User: What chemical problem does this site pose for a nanobody? The target is a putative B3-domain family transcription factor from Rosoideae.

Target: MARSVPVPAFFQVLVGDFSEKLKMPTAFVNHFNGSALCKLRGPSGKCWDVILEEENNDIFFHKGWNKFVNDNSLEEGHILVFNYDGNSWFNATIYDNSACEMDMEAAKTKRSTGGLDGQRRDYVMPGETIIRIIEFKSEHLCFKRTMEKHRLYQLSIPIIIAKAKGLISKKTIELRDPSNRSWPIKVTRMGDGRLLMNKGWRACSKWNQIKKGHTIVFEFVKGHVKLHIVRDEGCEVILTGPNVVD

Starting nanobody: QVQLVESGGGLVQAGGSLRLSCAASGRTSSIWAMGWFRQAPGKEREFVAAIGWRLGSTYYADSVKGRFTISRDNAKNTVYLQMNSLKPEDTAVYYCAATEGDVKTLPRGDADNYWGQGTQVTVSS

Co-folded model of the target and the binder:
């Protein structure tokens, strides 16, 4: 039986003032359940970060959209087909004024310098509220925790990760902080199957000046767990990738 | 035309965790944001957290930032509030709310939002 089926695709014809933002069709929006930060993948396979904007019950590609337009040399009359993957990615196919799909080589040739900027950027959402978004992309299992006073002393690892990484039988794990300093952490099995990091975690938290309101990303790489510390309490940290938990 | 049903309330010790759920039914395609409010005895209803239904943008009251996480499951027309590191001052009736307006308007707590019946959360010291 089909669940509530997401609308997988829509198209737009570029007309008028399309270079600063592009409205999504109302029919797609009525079924859309994505996130503000998304990625557009163009014909060359190159990706652009774009922030979606909600305005008067419409949704627009906005911050980052102009760069996509310029890098792909989009013009009035071009047709874009967007295929949404349900995980904050849109795959864009571009048809030029001849109604033919834009050549992958032509799109690559028209790309200007700076098409791939840094992966972490501050974004300004439309309207009066500034939301700082930090995207953390990883192919590894990861989860995030916003810190509380008690989490400075103890912090649990999700059951899914404990099982997937074979941690249930282990007594210690190795954390590495942003300075690549190694911290041996004692883990204790909880009654519900989660693992509790306790001995050693407090020392790591104190050394790294982790405080209430910080967001910590735990990335499970081969051999250890990398910590990424986001100290800005006004930031929304977004985890993306095939193995994000939580 | 939208009905909201909360669940997941209960009694929990300070420092504990609880997960509230709010299932929406009816004309849910008109919803643009959902969120949570709470009301302690003798106090005014106060905003807790909101999530945009389309974009998933989240907003939190300062008193719960870092401890509570709002999330959604669109397939189930459900919004969740994961409450961690609970304090006795979190004791309240928690109400689910939904609006046809922008997510940024939800914290106003307008009477013409859709409102659930409430679920009791009690945090013992």
């Amino acid at each position: 039986m089909a669940r509530s089926v997401p609308v997988p695709a829509f198209f737009q014809v570029l007309v008028g003032d399309f270079s600063e933002k592009l409205k999504m069709p109302t029919a797609f929006v009525n079924h859309f359940n994505g996130s503000a930060l998304c990625k557009l993948r163009g014909p060359s396979g190159k990706c652009w970060d774009v922030i979606l904007e909600e305005e008067n019950n419409d949704i627009f590609f906005h911050k980052g959209w102009n760069k996509f337009v310029n890098d792909n040399s989009l013009e009035e009359g071009h047709i874009l087909v967007f295929n949404y993957d349900g995980n904050s990615w849109f795959n864009a196919t571009i048809y030029d004024n001849s109604a033919c799909e834009m050549d992958m080589e032509a799109a690559k040739t028209k790309r200007s310098t700076g098409g791939l900027d840094g992966q972490r950027r501050d974004y300004v959402m439309p309207g009066e509220t500034i939301i700082r978004i930090i995207e953390f992309k990883s192919e590894h299992l990861c989860f995030k925790r916003t810190m509380e006073k008690h989490r400075l002393y103890q912090l649990s690892i999700p059951i899914i990760i404990a099982k997937a990484k074979g941690l249930i039988s282990k007594k210690t794990i190795e954390l590495r902080d942003p300075s690549n300093r190694s911290w041996p952490i004692k883990v204790t099995r909880m009654g519900d199957g989660r693992l509790l990091m306790n001995k050693g975690w407090r020392a790591c938290s104190k050394w790294n000046q982790i405080k209430k309101g910080h967001t910590i990303v735990f990335e499970f790489v081969k051999g250890h767990v990398k910590l990424h510390i986001v100290r800005d309490e006004g930031c929304e940290v977004i985890l993306t990738g095939p193995n994000v938990v939580d | 035309q939208v009905q909201l049903v909360e669940s997941g309330g209960g009694l929990v010790q300070a420092g504990g965790s609880l997960r509230l759920s709010c299932a929406a039914s009816g004309r849910t395609s008109s919803i643009w944001a959902m969120g949570w409010f709470r009301q302690a005895p003798g106090k005014e209803r106060e905003f807790v957290a909101a999530i945009g239904w389309r974009l998933g943008s989240t907003y939190y009251a300062d008193s719960v930032k870092g401890r509570f996480t709002i999330s959604r499951d669109n397939a189930k027309n459900t919004v969740y509030l994961q409450m961690n590191s609970l304090k006795p001052e979190d004791t309240a009736v928690y109400y689910c709310a939904a609006t046809e307006g922008d997510v940024k308007t939800l914290p106003r707590g307008d009477a013409d939002n859709y409102w659930g019946q409430g679920t009791q959360v009690t945090v013992s010291s």

Advisor: The site mixes greasy side chains with acids, amides and exposed backbone, so a binder has to cover the former while leaving the polar groups with partners. At the start, the nanobody's W32 and L55 lie against a patch that includes target V29 and I59, while its D102 sits near the like charge of target E54. Numbering is sequential along each chain, with no antibody scheme. Every structure and outcome here is a computer prediction, not a measurement.

User: The first round substitutes S57->L and E100->P in the nanobody. What happens?

Advisor: Predicted binding is about the same. The pose shifts: L57 rests on target A36, which serine only grazed, and P100 keeps the backbone hydrogen bond to target N57 while reaching target H150. The added contacts bring no clear benefit, so the starting design remains the incumbent, the best so far.

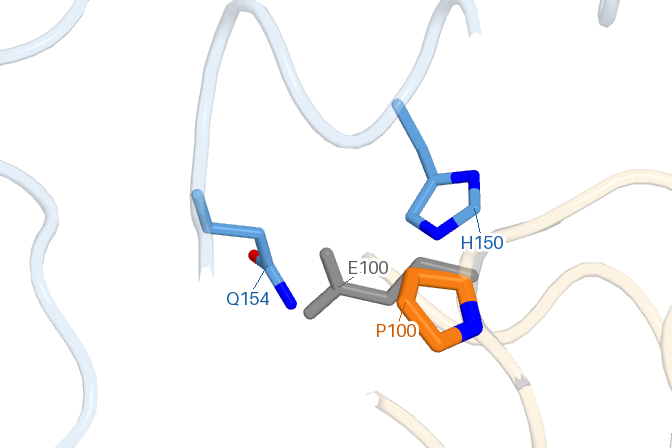
Close-up of E100->P near target H150 and Q154, with the old binder laid onto the new pose, the old side chain gray, the new one orange and target residues blue. In every panel, a dashed line is a polar contact in that particular model; the discussion ignores those that don't recur across predictions.

User: What about L55->I with S57->G?

Advisor: The pair ranks worse, and no reliable pose emerges. L55, in CDR2, nestles among target F32, A36, L52 and I59 and bonds backbone to backbone with target A36. Isoleucine branches closer to the backbone and may fit poorly, though glycine could also loosen the loop.

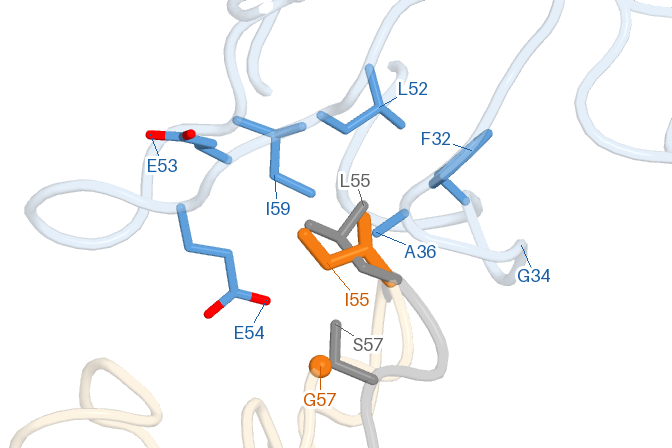
Close-up of L55->I and S57->G with target F32, A36, L52 and I59.

User: And S57->A with E100->T?

Advisor: This comes out behind in the prediction, with its placement uncertain. S57 hardly meets the target, and E100 bonds to target N57 through backbone that threonine also has, so the contacts don't explain the loss.

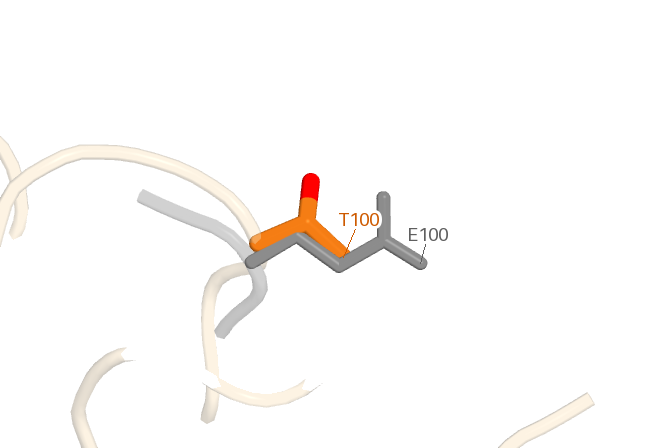
Close-up of E100->T, with no target residue near enough to be drawn.

User: How does R54->K fare alone?

Advisor: It is expected to be a stronger binder and becomes the incumbent. In CDR2, lysine does what arginine did, hydrogen bonding to the backbone of target V29 and G34 and leaning on target I59. The slimmer cation may fit more easily, but the contacts show no reason for the gain.

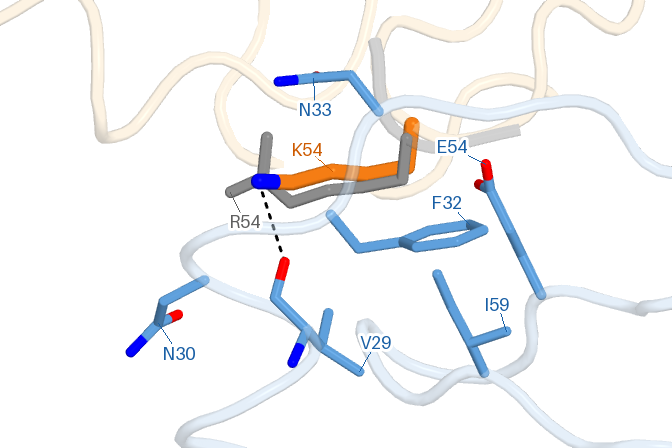
Close-up of R54->K with target V29, N30, F32 and I59.

User: What does W32->F do in CDR1?

Advisor: The prediction is essentially level, so the incumbent stays. Tryptophan spans target V29, E54, N57 and I59, whereas the smaller ring meets only target N56 and N57. The pose moves, breaking the hydrogen bonds of binder K54 and L55, while binder F47 finds target I130, which may compensate.

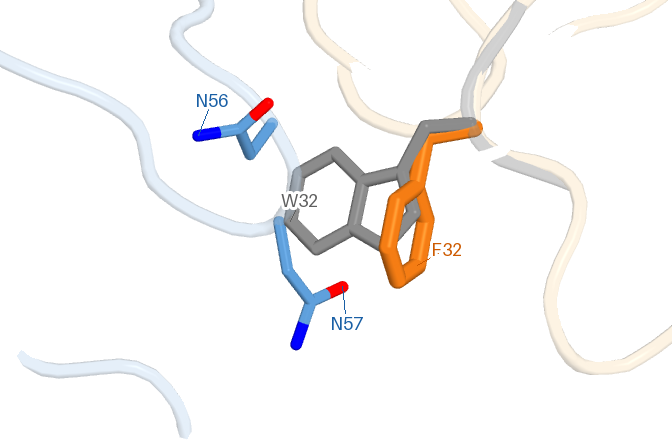
Close-up of W32->F by target N56 and N57, with the old binder laid onto the new pose.

User: Suppose we combine L55->S and S57->R.

Advisor: Predicted binding is far weaker, and the model cannot settle on a pose. Small, polar serine would leave leucine's hydrophobic niche unfilled, a plausible cause, although the bulky arginine beside target A36 may contribute.

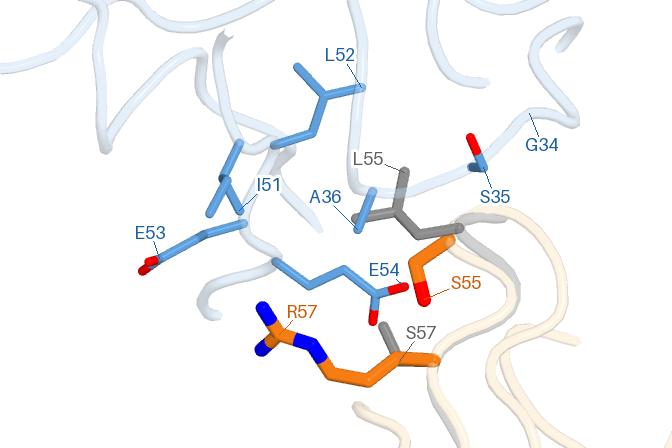
Close-up of L55->S and S57->R near target A36, L52 and E53, with the variant laid onto the earlier pose.

User: And W32->F together with L55->G?

Advisor: That ranks far worse, without a trustworthy complex. Since F32 alone is tolerated in the binder, suspicion falls on G55, which has no side chain to offer target F32, L52 and I59.

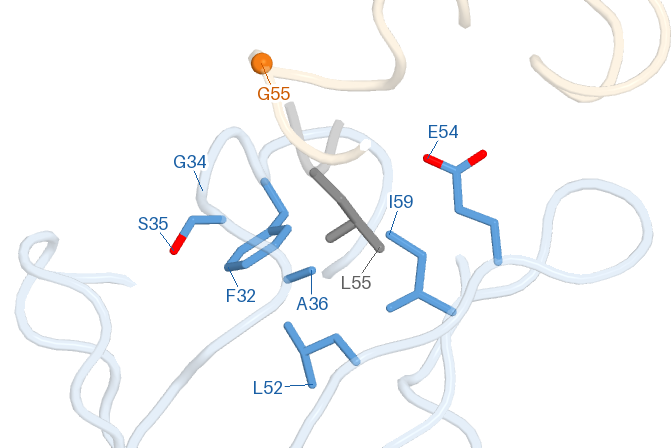
Close-up of L55->G among target F32, A36, L52 and I59, with the variant laid onto the earlier pose.

User: What comes of S57->D and T58->Y?

Advisor: The pair comes out far ahead in the prediction and is the new incumbent. T58 had no lasting contact, but Y58 lies against target I133 and pairs with its backbone. D57 forms a salt bridge with target R132, despite nearing the acidic target E54. As the pose shifts, binder F47 and Y59 settle on target I130, and binder R72 and N74 leave target G34 and N33. CDR2 now engages another stretch of the target, though this round cannot divide the credit.

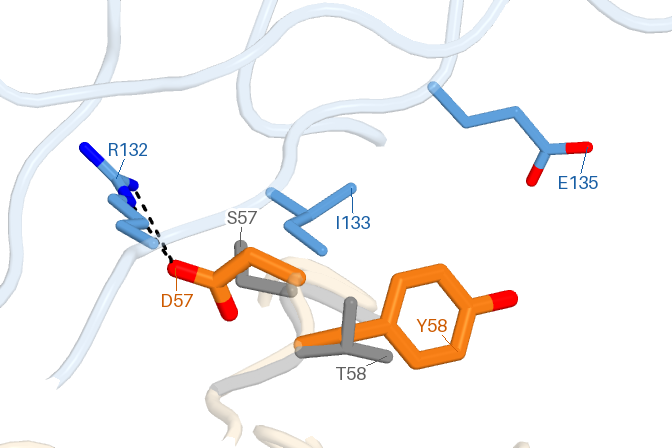
Close-up of S57->D and T58->Y with target R132, I133 and E135, with the old binder laid onto the new pose.

User: How about the neighbouring Y59->K?

Advisor: It is expected to be a much weaker binder. Tyrosine covers target I130 and R132 and hydrogen bonds to the latter, while lysine holds on to nothing. Backbone bonds from binder Y60 and D62 to target I131 and T129 also vanish. The ring's flat surface probably matters, and a cation may be unwelcome beside arginine.

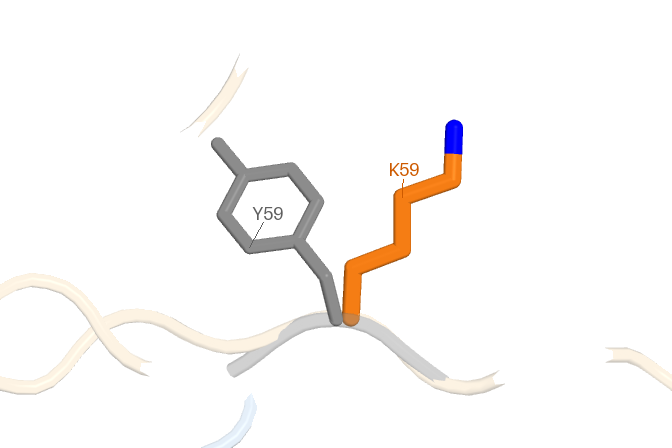
Close-up of Y59->K, with the old binder laid onto the new pose and no target residue near enough to be drawn.

User: What about A33->G with E100->S?

Advisor: Predicted binding is stronger, and both substitutions join the incumbent. Binder position 33 makes no consistent contact either way, and S100 keeps the backbone bond to target N57. Binder Y59 gains target I131 but loses its hydrogen bond, and those of binder Y60 and D62 go too. Shedding an acid near an acidic surface might help, but the contacts leave the gain unexplained.

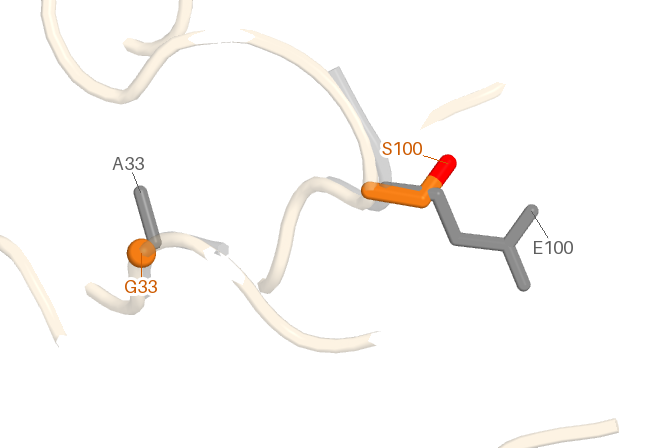
Close-up of A33->G and E100->S, with no target residue near enough to be drawn.

User: What if Y58->T restores the original residue?

Advisor: The design falls far behind in the prediction. Threonine keeps the backbone bond to target I133 but loses the ring's contact with it and a hydrogen bond to target E135. Binder D57 also loses its salt bridge to target R132. This isolates Y58 as important and suggests that it steadies its neighbours.

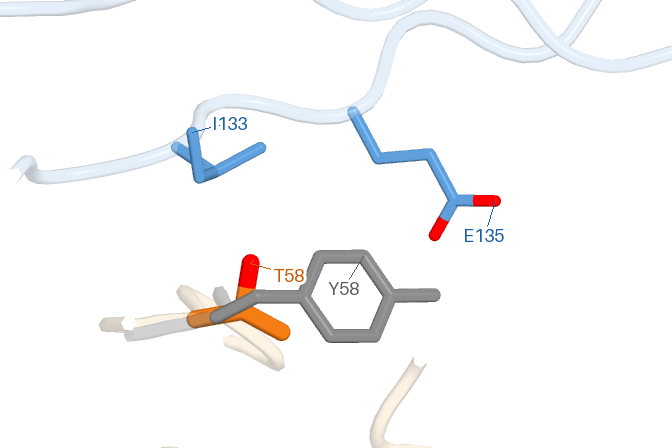
Close-up of Y58->T with target I133 and E135.

User: And W32->M with D102->G?

Advisor: They rank far worse, leaving the pose unresolved. Methionine lacks the broad ring that covers target V29 and I59. In CDR3, D102 now lies along target E54, E55 and N56 and hydrogen bonds to the backbone of target N56 and N57, so it seems useful despite its charge. Either loss could be responsible.

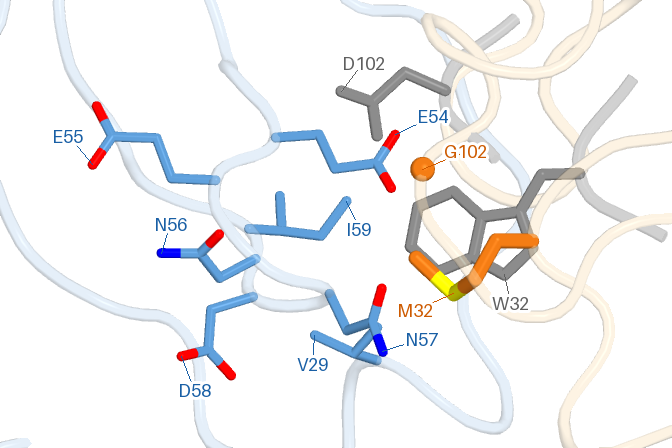
Close-up of W32->M and D102->G with target V29, E54, N56, N57 and I59.

User: How do L55->Y and Y59->E do?

Advisor: Much weaker binding is predicted, with no dependable docking. Tyrosine may crowd leucine's niche by target F32 and L52. Glutamate could in principle pair with target R132, but it gives up the ring that lies over target I130 and I131. The effects can't be separated.

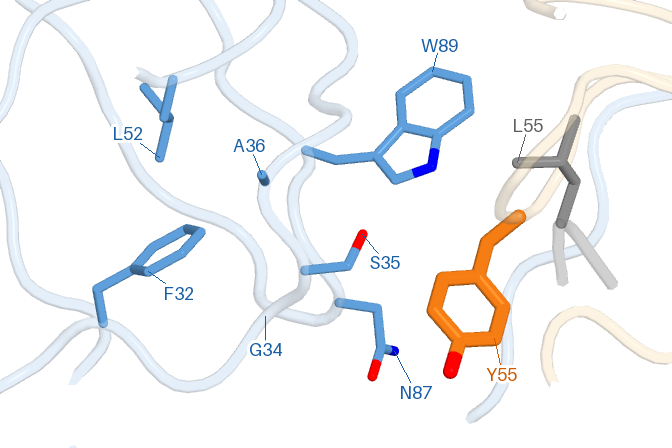
Close-up of L55->Y with target F32, A36, L52 and W89.

User: What about Y58->F and V103->D?

Advisor: This variant ranks far worse, and its binding mode is unclear. Phenylalanine lacks the hydroxyl that can bond to target E135. Binder V103 touches target E54 and bonds to it through backbone, so aspartate would put acid against acid. Both explanations are plausible.

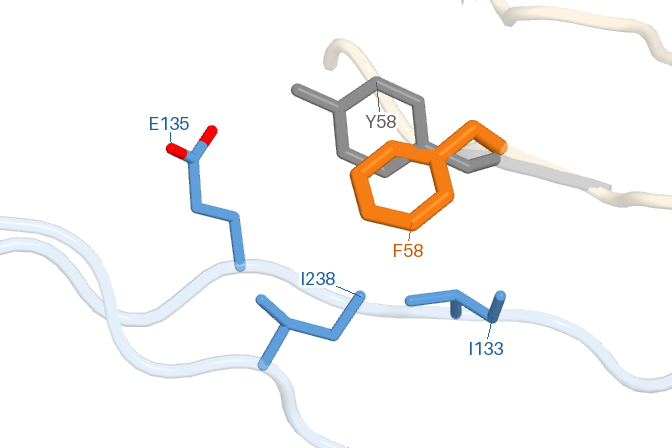
Close-up of Y58->F with target I133, E135 and I238, with the variant laid onto the earlier pose.

User: And L55->W by itself?

Advisor: A much weaker binder is expected, with no convincing pose. Tryptophan is hydrophobic but probably too large for the space among target F32, A36, L52 and I59. Together with the other replacements here, this suggests that the niche selects for leucine's shape.

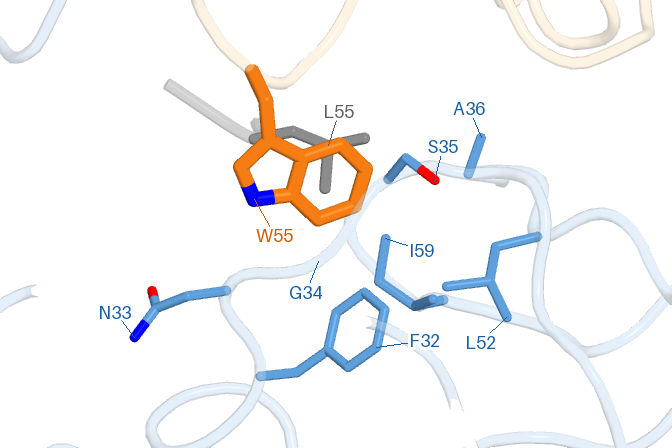
Close-up of L55->W with target F32, A36, L52 and I59.

User: What happens with W32->R and G101->L?

Advisor: The pair comes out far behind in the prediction, and the model cannot place it reliably. Arginine might suit target E54 and D58 but is a poor cover for target V29 and I59. Binder G101 only brushes target N57, yet leucine there could crowd or reshape CDR3.

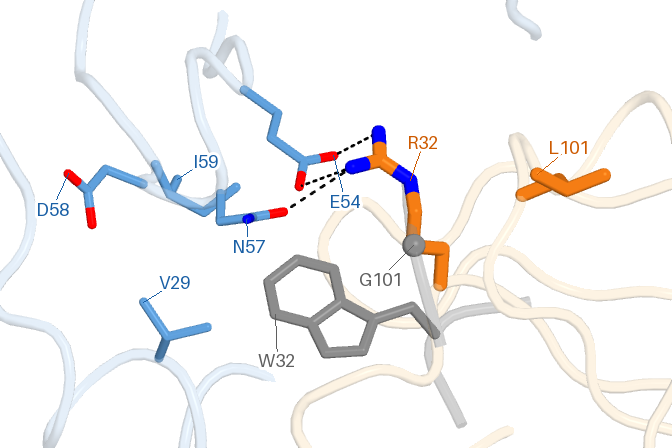
Close-up of W32->R and G101->L with target V29, E54, N57, D58 and I59.

User: And W32->F with V103->P?

Advisor: Predicted binding is far weaker, again without a settled pose. Proline has no backbone NH and restricts the loop, which could break V103's bond to target E54. The smaller ring was tolerated earlier, but in a different pose, so it may share the blame.

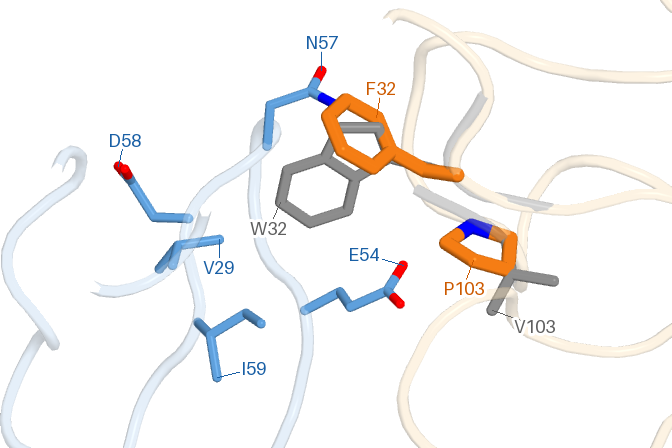
Close-up of W32->F and V103->P with target V29, E54, N57 and I59, with the variant laid onto the earlier pose.

User: Which design is best overall?

Advisor: It is the incumbent carrying A33->G, R54->K, S57->D, T58->Y and E100->S. It ranks far better than the start, and its interface is predicted with confidence.

Final nanobody: QVQLVESGGGLVQAGGSLRLSCAASGRTSSIWGMGWFRQAPGKEREFVAAIGWKLGDYYYADSVKGRFTISRDNAKNTVYLQMNSLKPEDTAVYYCAATSGDVKTLPRGDADNYWGQGTQVTVSS

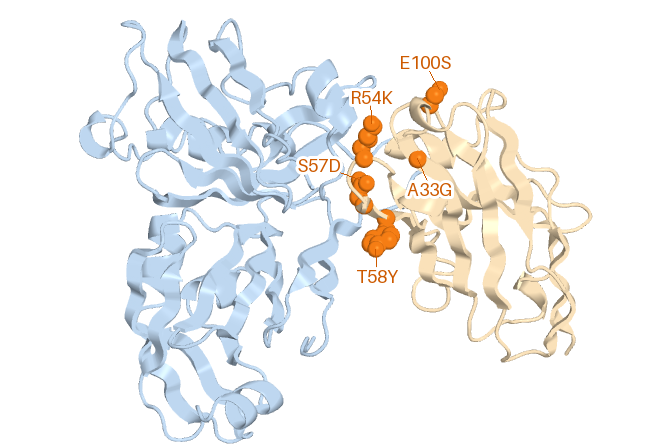
The whole final complex, with the target pale blue, the binder pale orange and side chains that differ from the start as orange spheres.

User: So what does this target want from a binder?

Advisor: The predictions favor leucine at binder position 55, filling the niche by target F32, A36, L52 and I59, flanked by W32 and K54. They favor tyrosines at binder positions 58 and 59, lying along target I130 to I133, with Y58 also bonding to target E135. Binder D57 pairs with target R132, and framework F47 and Y60 extend the hydrophobic cover. In CDR3, the favored design has D102 and V103 hydrogen bonding along the target's E54 to N57 stretch, though neither is changed alone.

The predictions argue most clearly against enlarging binder L55 or taking the ring from Y58 or Y59. Paired substitutions also caution, less directly, against shrinking L55, putting a nonaromatic residue at binder position 32, removing the D102 side chain, or placing an acid or proline at binder position 103.